Designing a nanobody against a bacterial DUF2442 domain-containing protein

A tryptophan on a loop is the landmark of this site on a bacterial DUF2442 domain-containing protein. Around it lie greasy side chains and a few acidic ones. Every structure and binding effect described here is inferred by computation, not observed in an experiment.

Target sequence: MSTLAAKVMEPLVSATYAYFVNQILYVSLSDGREISVPINKIPWLHWLATATPAQRQNWSLEPNGFAIYWEDLDDGI

Starting nanobody: QVQLQESGGGLVQAGGSLRLSCTTSGLTSSLHKYSWFRQAPGEEREFVGAIKRLGGSTDYADSVKGRFTISRDNAKNTFYLQMNSLKTEDTAVYYCAARGRFFDILNPEKAYWGQGTQVTVSS

This is the structural model for those sequences.
């Protein structure tokens, strides 16, 4: 197998699920980790930190699994 | 790969106006969101505003809405912060920044930053 096959054999980490507890976004990863993101302390995430609960809940995983998209906010992670 | 450089900072009296520029160079085709942040002494860096590459939509911190405007000149690879009705509370080092399509929470260093320009608003 070529270089492509070697890349396929290496684990790629993608998001599998997300949820909020207060101002913390939790993201589940395909390698079993869960990361916590304090959205109120990351200036790049102002758009998410100021969103309503309904807007925050309207997320989807992009088909490649490398991004979480918030449709009402037209932005992602 | 991408370099950002601010210009236009300085001293201005309250009520005055100032326009900051941020020139981008390098592999700029990967950039999708152009932002301004600021940091006053003893404070954490805070979001000021942003403009998206596609569609030109803007977002602003509440503290600057109606007074500050972000714009882009794609031909010059430059984006701007027009600051009007300046207040002493606007005194800070202002940073331009740019990133790809989404903020990468696993690799936050992929966002690109300028070195900062001082804005001082005197009463």

That tryptophan is the target's Trp44. Numbering runs sequentially along each chain and follows no antibody scheme. All changes are in the nanobody, and each variant is compared with the reference, the best design up to that point. The reference stays in place unless a variant improves on it.

Problem. Arg99, in CDR3, lies against target Trp44. What does Arg99→Ile do?

Solution. Computed binding goes down sharply, and the model cannot place the nanobody reliably. A short, branched side chain probably cannot replace arginine's reach and charge beside an aromatic ring.

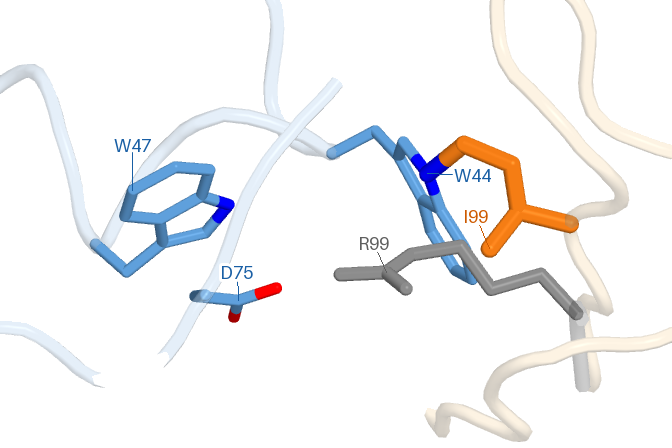
Arg99→Ile near target Trp44, Trp47 and Asp75, with the old side chain gray, the new one orange and target residues blue. Dashes in these pictures mark polar contacts in a single prediction; the text goes by what most predictions agree on, which may be fewer bonds.

Problem. Arg99 and Ala111, both in CDR3, touch target Trp44. How does Arg99→Lys + Ala111→Val fare?

Solution. This variant is less likely to bind, by the model. Both new residues still touch Trp44, but framework Phe47 loses target Pro43. Losing arginine's flat tip or adding bulk at 111 could be responsible.

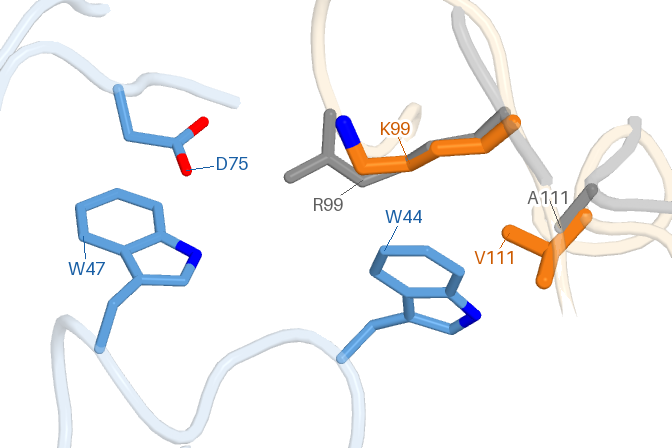
Arg99→Lys + Ala111→Val near target Trp44, Trp47 and Asp75.

Problem. Phe103, in CDR3, nestles against target Ile42, Trp44 and Leu45. What follows from Phe103→His?

Solution. Computed binding goes down. The nanobody shifts, and histidine instead touches target Ala67 and hydrogen-bonds to the backbone of Gly76 and Ile77. The smaller, polar ring seems ill suited to the greasy patch it leaves.

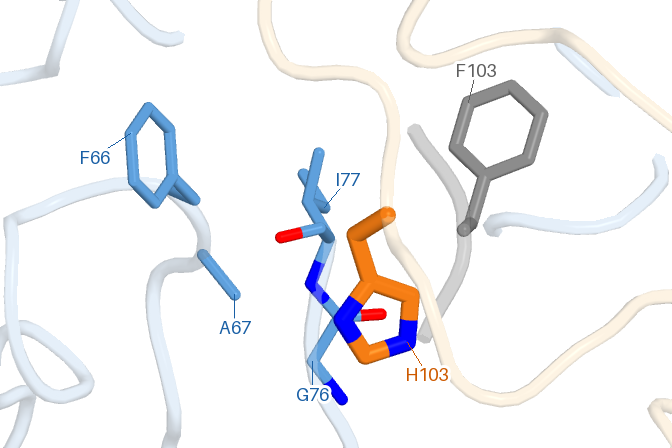
Phe103→His near target Ala67, Gly76 and Ile77, with the old binder laid onto the new pose.

Problem. Lys33 in CDR1 forms a salt bridge with target Asp75, while Lys52 in CDR2 binds the side chain and backbone of target Asp74. What about Lys33→Ile + Lys52→Gln?

Solution. Computed binding goes far down, with no dependable pose. Both aspartates lose a positive partner, a likely cause, though the two changes cannot be weighed separately.

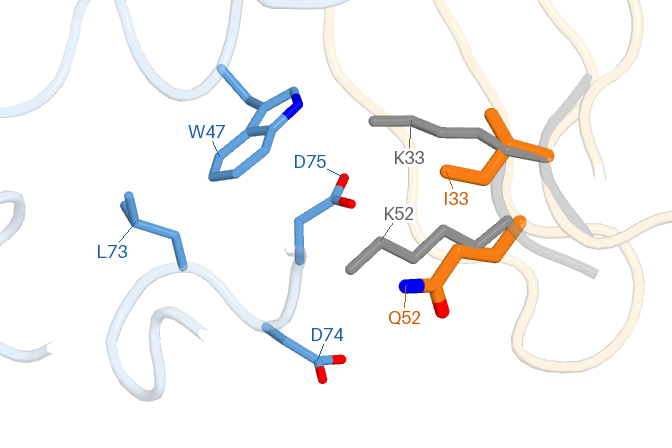
Lys33→Ile + Lys52→Gln near target Asp74 and Asp75, laid onto the earlier pose.

Problem. Lys52 pairs with target Asp74, and Phe103 meets target Ile42, Trp44 and Leu45. What is the effect of Lys52→Arg + Phe103→Met?

Solution. By the model, the nanobody is less likely to bind. Arginine keeps the bonds to Asp74, while methionine trades Ile42 for target Ile77. The missing ring is a plausible cause, but it is not tested alone.

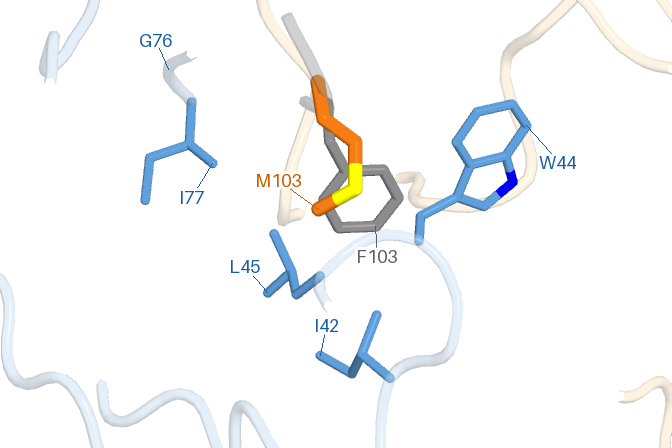
Phe103→Met near target Ile42, Trp44, Leu45 and Ile77.

Problem. Lys33 pairs with target Asp75, and Ile105 in CDR3 rests on target Val27, Ile35, Val37 and Ile77. How does Lys33→Tyr + Ile105→Asp compare?

Solution. Computed binding goes down steeply, and no trustworthy complex emerges. Removing a salt bridge and putting a charge among hydrocarbon side chains could each be costly.

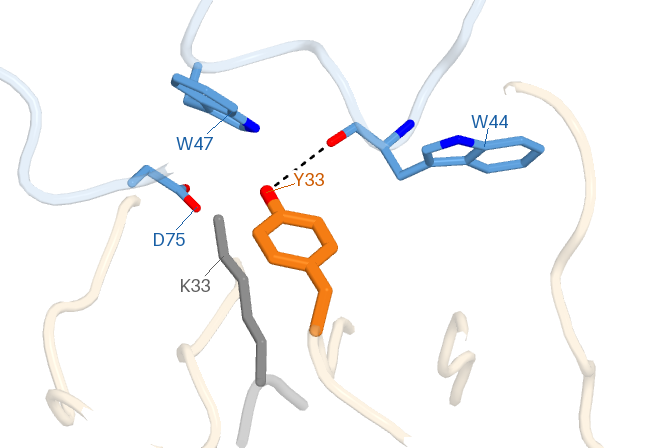
Lys33→Tyr near target Trp44, Trp47 and Asp75.

Problem. Asp59, in CDR2, touches target His46. What does Asp59→Arg bring?

Solution. Computed binding goes up, and this variant becomes the reference. The longer side chain reaches target Trp47. Arginine often lies well against aromatic rings, and its charge may suit a site with several acidic residues.

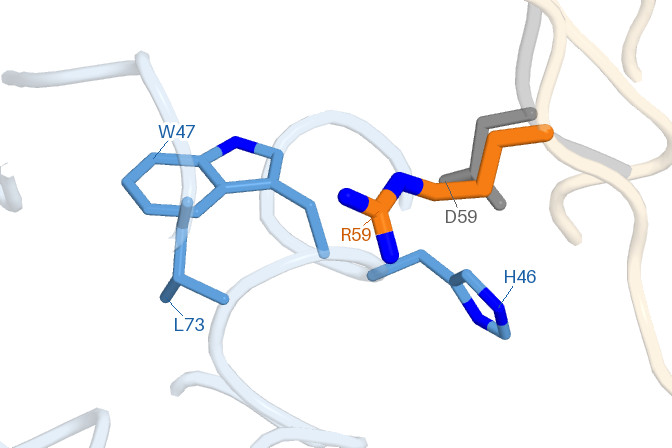
Asp59→Arg near target His46, Trp47 and Leu73.

Problem. Phe102, in CDR3, contacts target Ala67, Tyr69, Asp75, Gly76 and Ile77. What happens with Phe102→His?

Solution. The variant is much less likely to bind, by the model, and its placement is uncertain. Histidine's smaller, more polar ring probably covers this broad surface poorly.

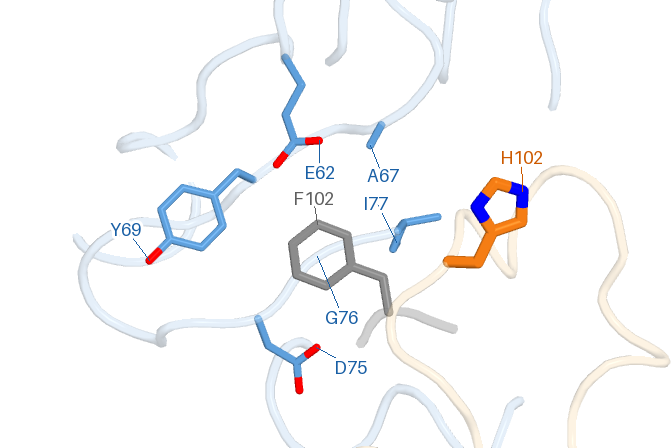
Phe102→His near target Ala67, Tyr69 and Ile77, laid onto the earlier pose.

Problem. Ala111 sits against target Trp44. How does Ala111→Phe turn out?

Solution. There is a large drop in computed binding, and no convincing pose. The ring likely crowds Trp44, which would also fit the earlier variant carrying valine here.

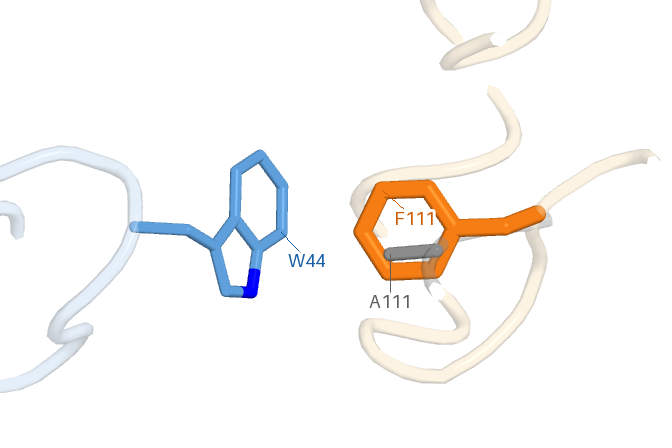
Ala111→Phe beside target Trp44.

Problem. Phe102 spans target Ala67, Tyr69 and Asp75 through Ile77. What does Phe102→Tyr do?

Solution. The nanobody is more likely to bind, by the model, and Tyr102 joins Arg59 in the reference. The ring keeps its contacts and adds a hydrogen bond to target Glu62, which probably explains the gain.

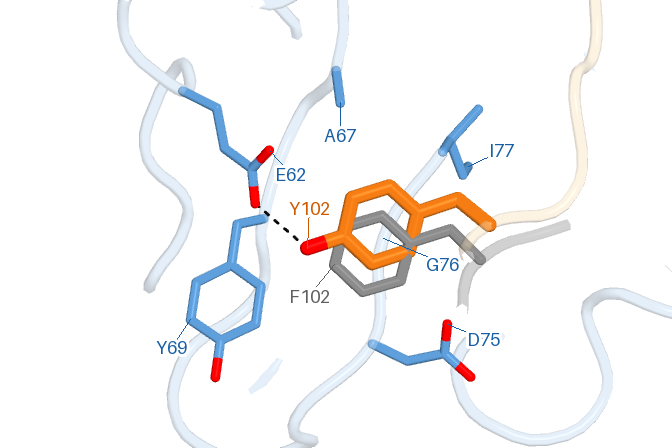
Phe102→Tyr near target Glu62, Ala67, Tyr69 and Ile77.

Problem. Phe103 lies on target Ile42, Trp44 and Leu45. What comes of Phe103→Ile?

Solution. Computed binding goes down a long way, leaving no reliable pose. Being hydrophobic is apparently not enough: like histidine and methionine, isoleucine lacks the broad six-membered ring.

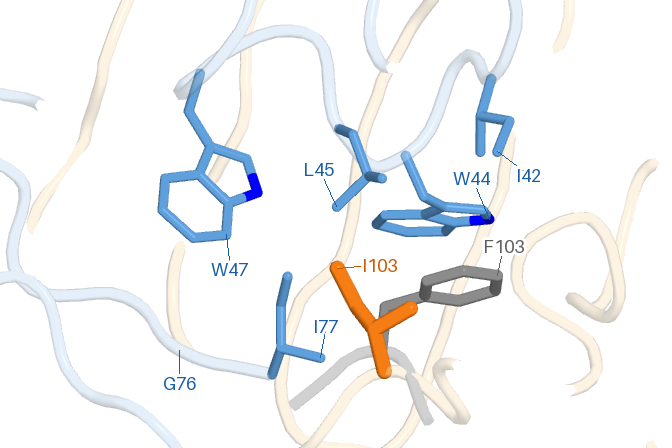
Phe103→Ile near target Ile42, Trp44 and Leu45.

Problem. Tyr102 hydrogen-bonds to target Glu62 and covers the surface around Tyr69 and Ile77. How does Tyr102→Ser fare?

Solution. By the model, binding is far less likely, and the pose is unresolved. Serine has a hydroxyl but presumably neither the reach to use it nor the bulk to cover the surface.

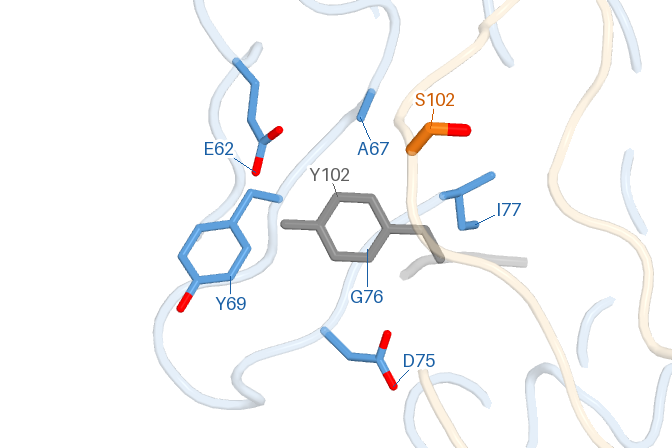
Tyr102→Ser near target Glu62, Tyr69 and Ile77, laid onto the earlier pose.

Problem. Tyr112, in CDR3, only grazes target Trp44. What is the effect of Tyr112→Glu?

Solution. Computed binding goes down. Glutamate grazes Trp44 just as lightly, so the contacts offer no explanation.

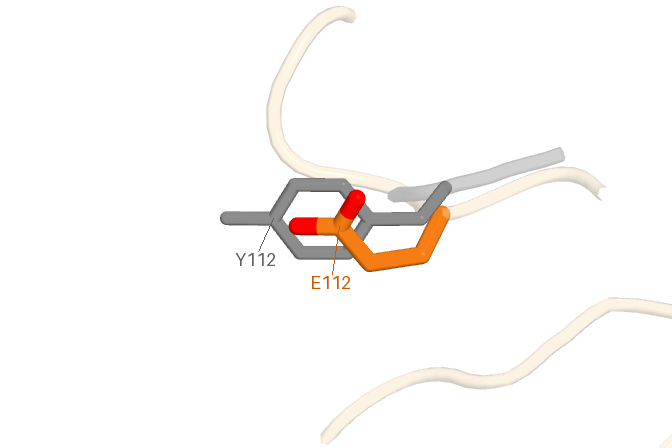
Tyr112→Glu, with no target residue close enough to draw.

Problem. Tyr102 reaches from target Glu62 to Ile77. What follows from Tyr102→Pro?

Solution. This variant is less likely to bind, by the model. Proline makes no lasting target contact, the nanobody shifts, and its residue 103 leaves target Ile42 and Trp44. The lost ring probably matters, though it is unclear why proline costs less than serine or histidine.

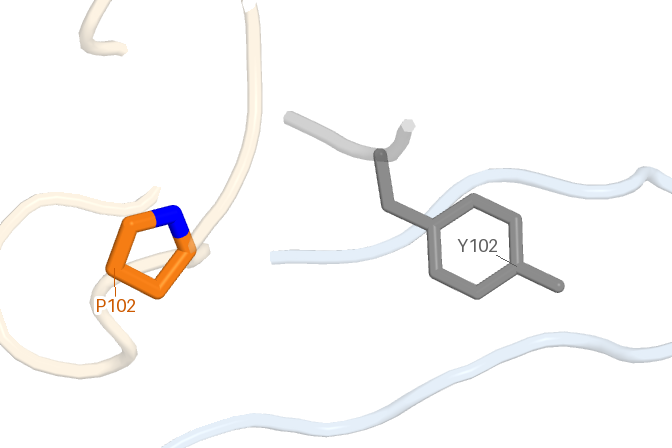
Tyr102→Pro, with the old binder laid onto the new pose and no target residue close enough to draw.

Problem. Ile105 now touches target Ile35, Val37 and Ile77, and Tyr112 brushes target Trp44. What about Ile105→Leu + Tyr112→Phe?

Solution. Computed binding goes down although both positions keep their partners. Leucine's different branching or the missing hydroxyl could matter, but the contacts do not tell.

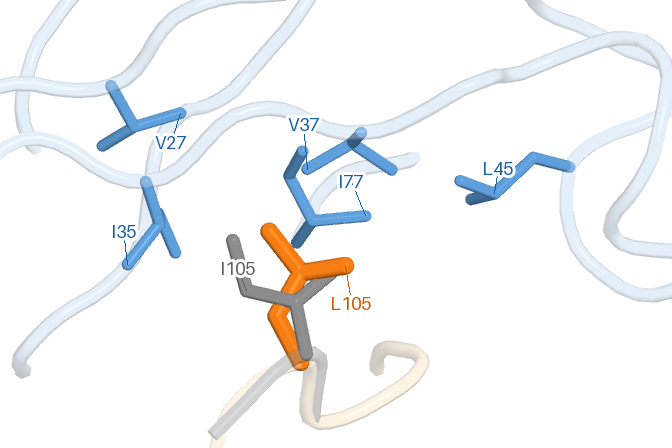
Ile105→Leu near target Ile35, Val37 and Ile77.

Problem. Ile105 rests on target Ile35, Val37 and Ile77. How does Ile105→Val compare?

Solution. Computed binding holds about level, so the reference keeps isoleucine. Valine gives up Ile35, but the nanobody's Leu106 picks up that contact, perhaps compensating.

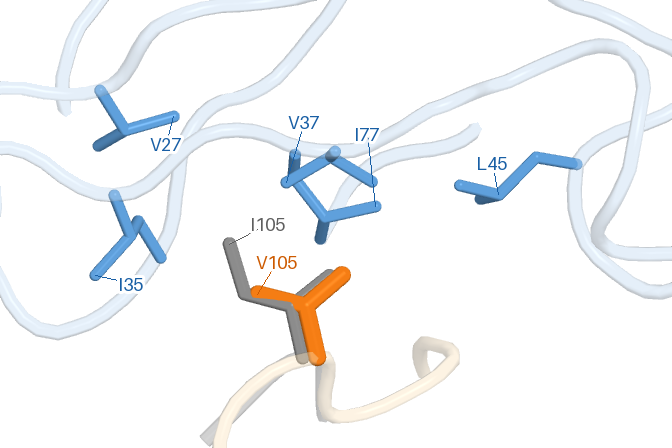
Ile105→Val near target Ile35, Val37 and Ile77.

Problem. Ala98, in CDR3, makes only faint contact with target Trp44. What does Ala98→Trp do?

Solution. The model finds binding much less likely and settles on no clear pose. So large a ring may crowd the interface or distort the base of CDR3.

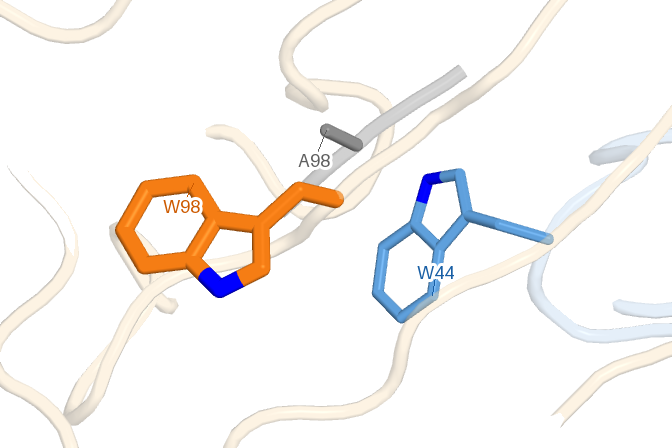
Ala98→Trp beside target Trp44.

Problem. Lys52 forms a salt bridge with target Asp74, and Phe103 sits on target Ile42, Trp44 and Leu45. What happens with Lys52→Arg + Phe103→Tyr?

Solution. Computed binding goes up, and both changes enter the reference. Arginine hydrogen-bonds to the backbone of Asp74 in place of the salt bridge, and tyrosine keeps phenylalanine's partners. The contrast with the earlier arginine and methionine pair suggests that the ring matters, but neither change can claim the gain alone.

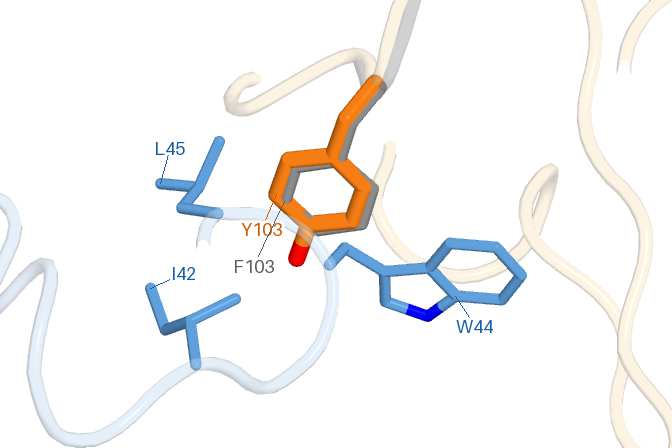
Phe103→Tyr near target Ile42, Trp44 and Leu45.

The best design overall carries Lys52→Arg + Asp59→Arg + Phe102→Tyr + Phe103→Tyr. Its computed binding is far above that of the start, and its interface is predicted with confidence. Arg59 makes no steady target contact in this last model, so its role remains uncertain.

Final nanobody: QVQLQESGGGLVQAGGSLRLSCTTSGLTSSLHKYSWFRQAPGEEREFVGAIRRLGGSTRYADSVKGRFTISRDNAKNTFYLQMNSLKTEDTAVYYCAARGRYYDILNPEKAYWGQGTQVTVSS

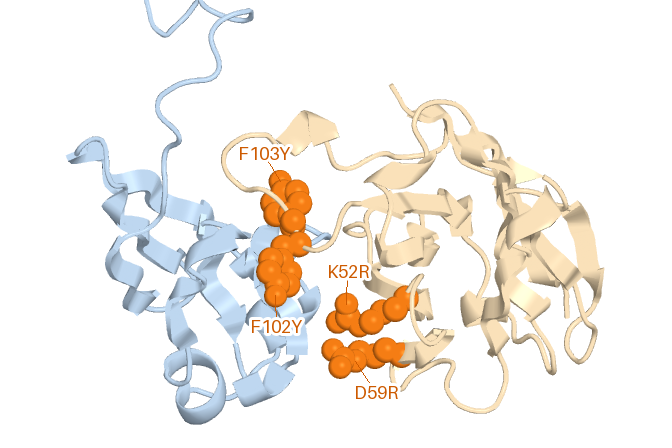
The final complex, with the target pale blue, the binder pale orange and side chains that differ from the start as orange spheres.

For this target, the predictions favor an interface carried largely by CDR3. Position 102 does best with tyrosine, covering target Ala67, Tyr69 and Asp75 through Ile77 while bonding to Glu62. Position 103 wants tyrosine or phenylalanine against target Ile42, Trp44 and Leu45. Position 105 suits isoleucine or valine on the greasy strands around target Val37.

Target Trp44 is best surrounded by the nanobody's Arg99, small Ala97 and Ala111, and framework Phe37 and Trp113. The predictions also favor positive side chains at 33 and 99 facing target Asp75, at 52 facing Asp74, and at 59. They argue against smaller or nonaromatic residues at 102 and 103, bulk at 98 and 111, and replacing Arg99 or Tyr112, and, from paired changes only, against removing the charges at 33 and 52 or placing an acid at 105.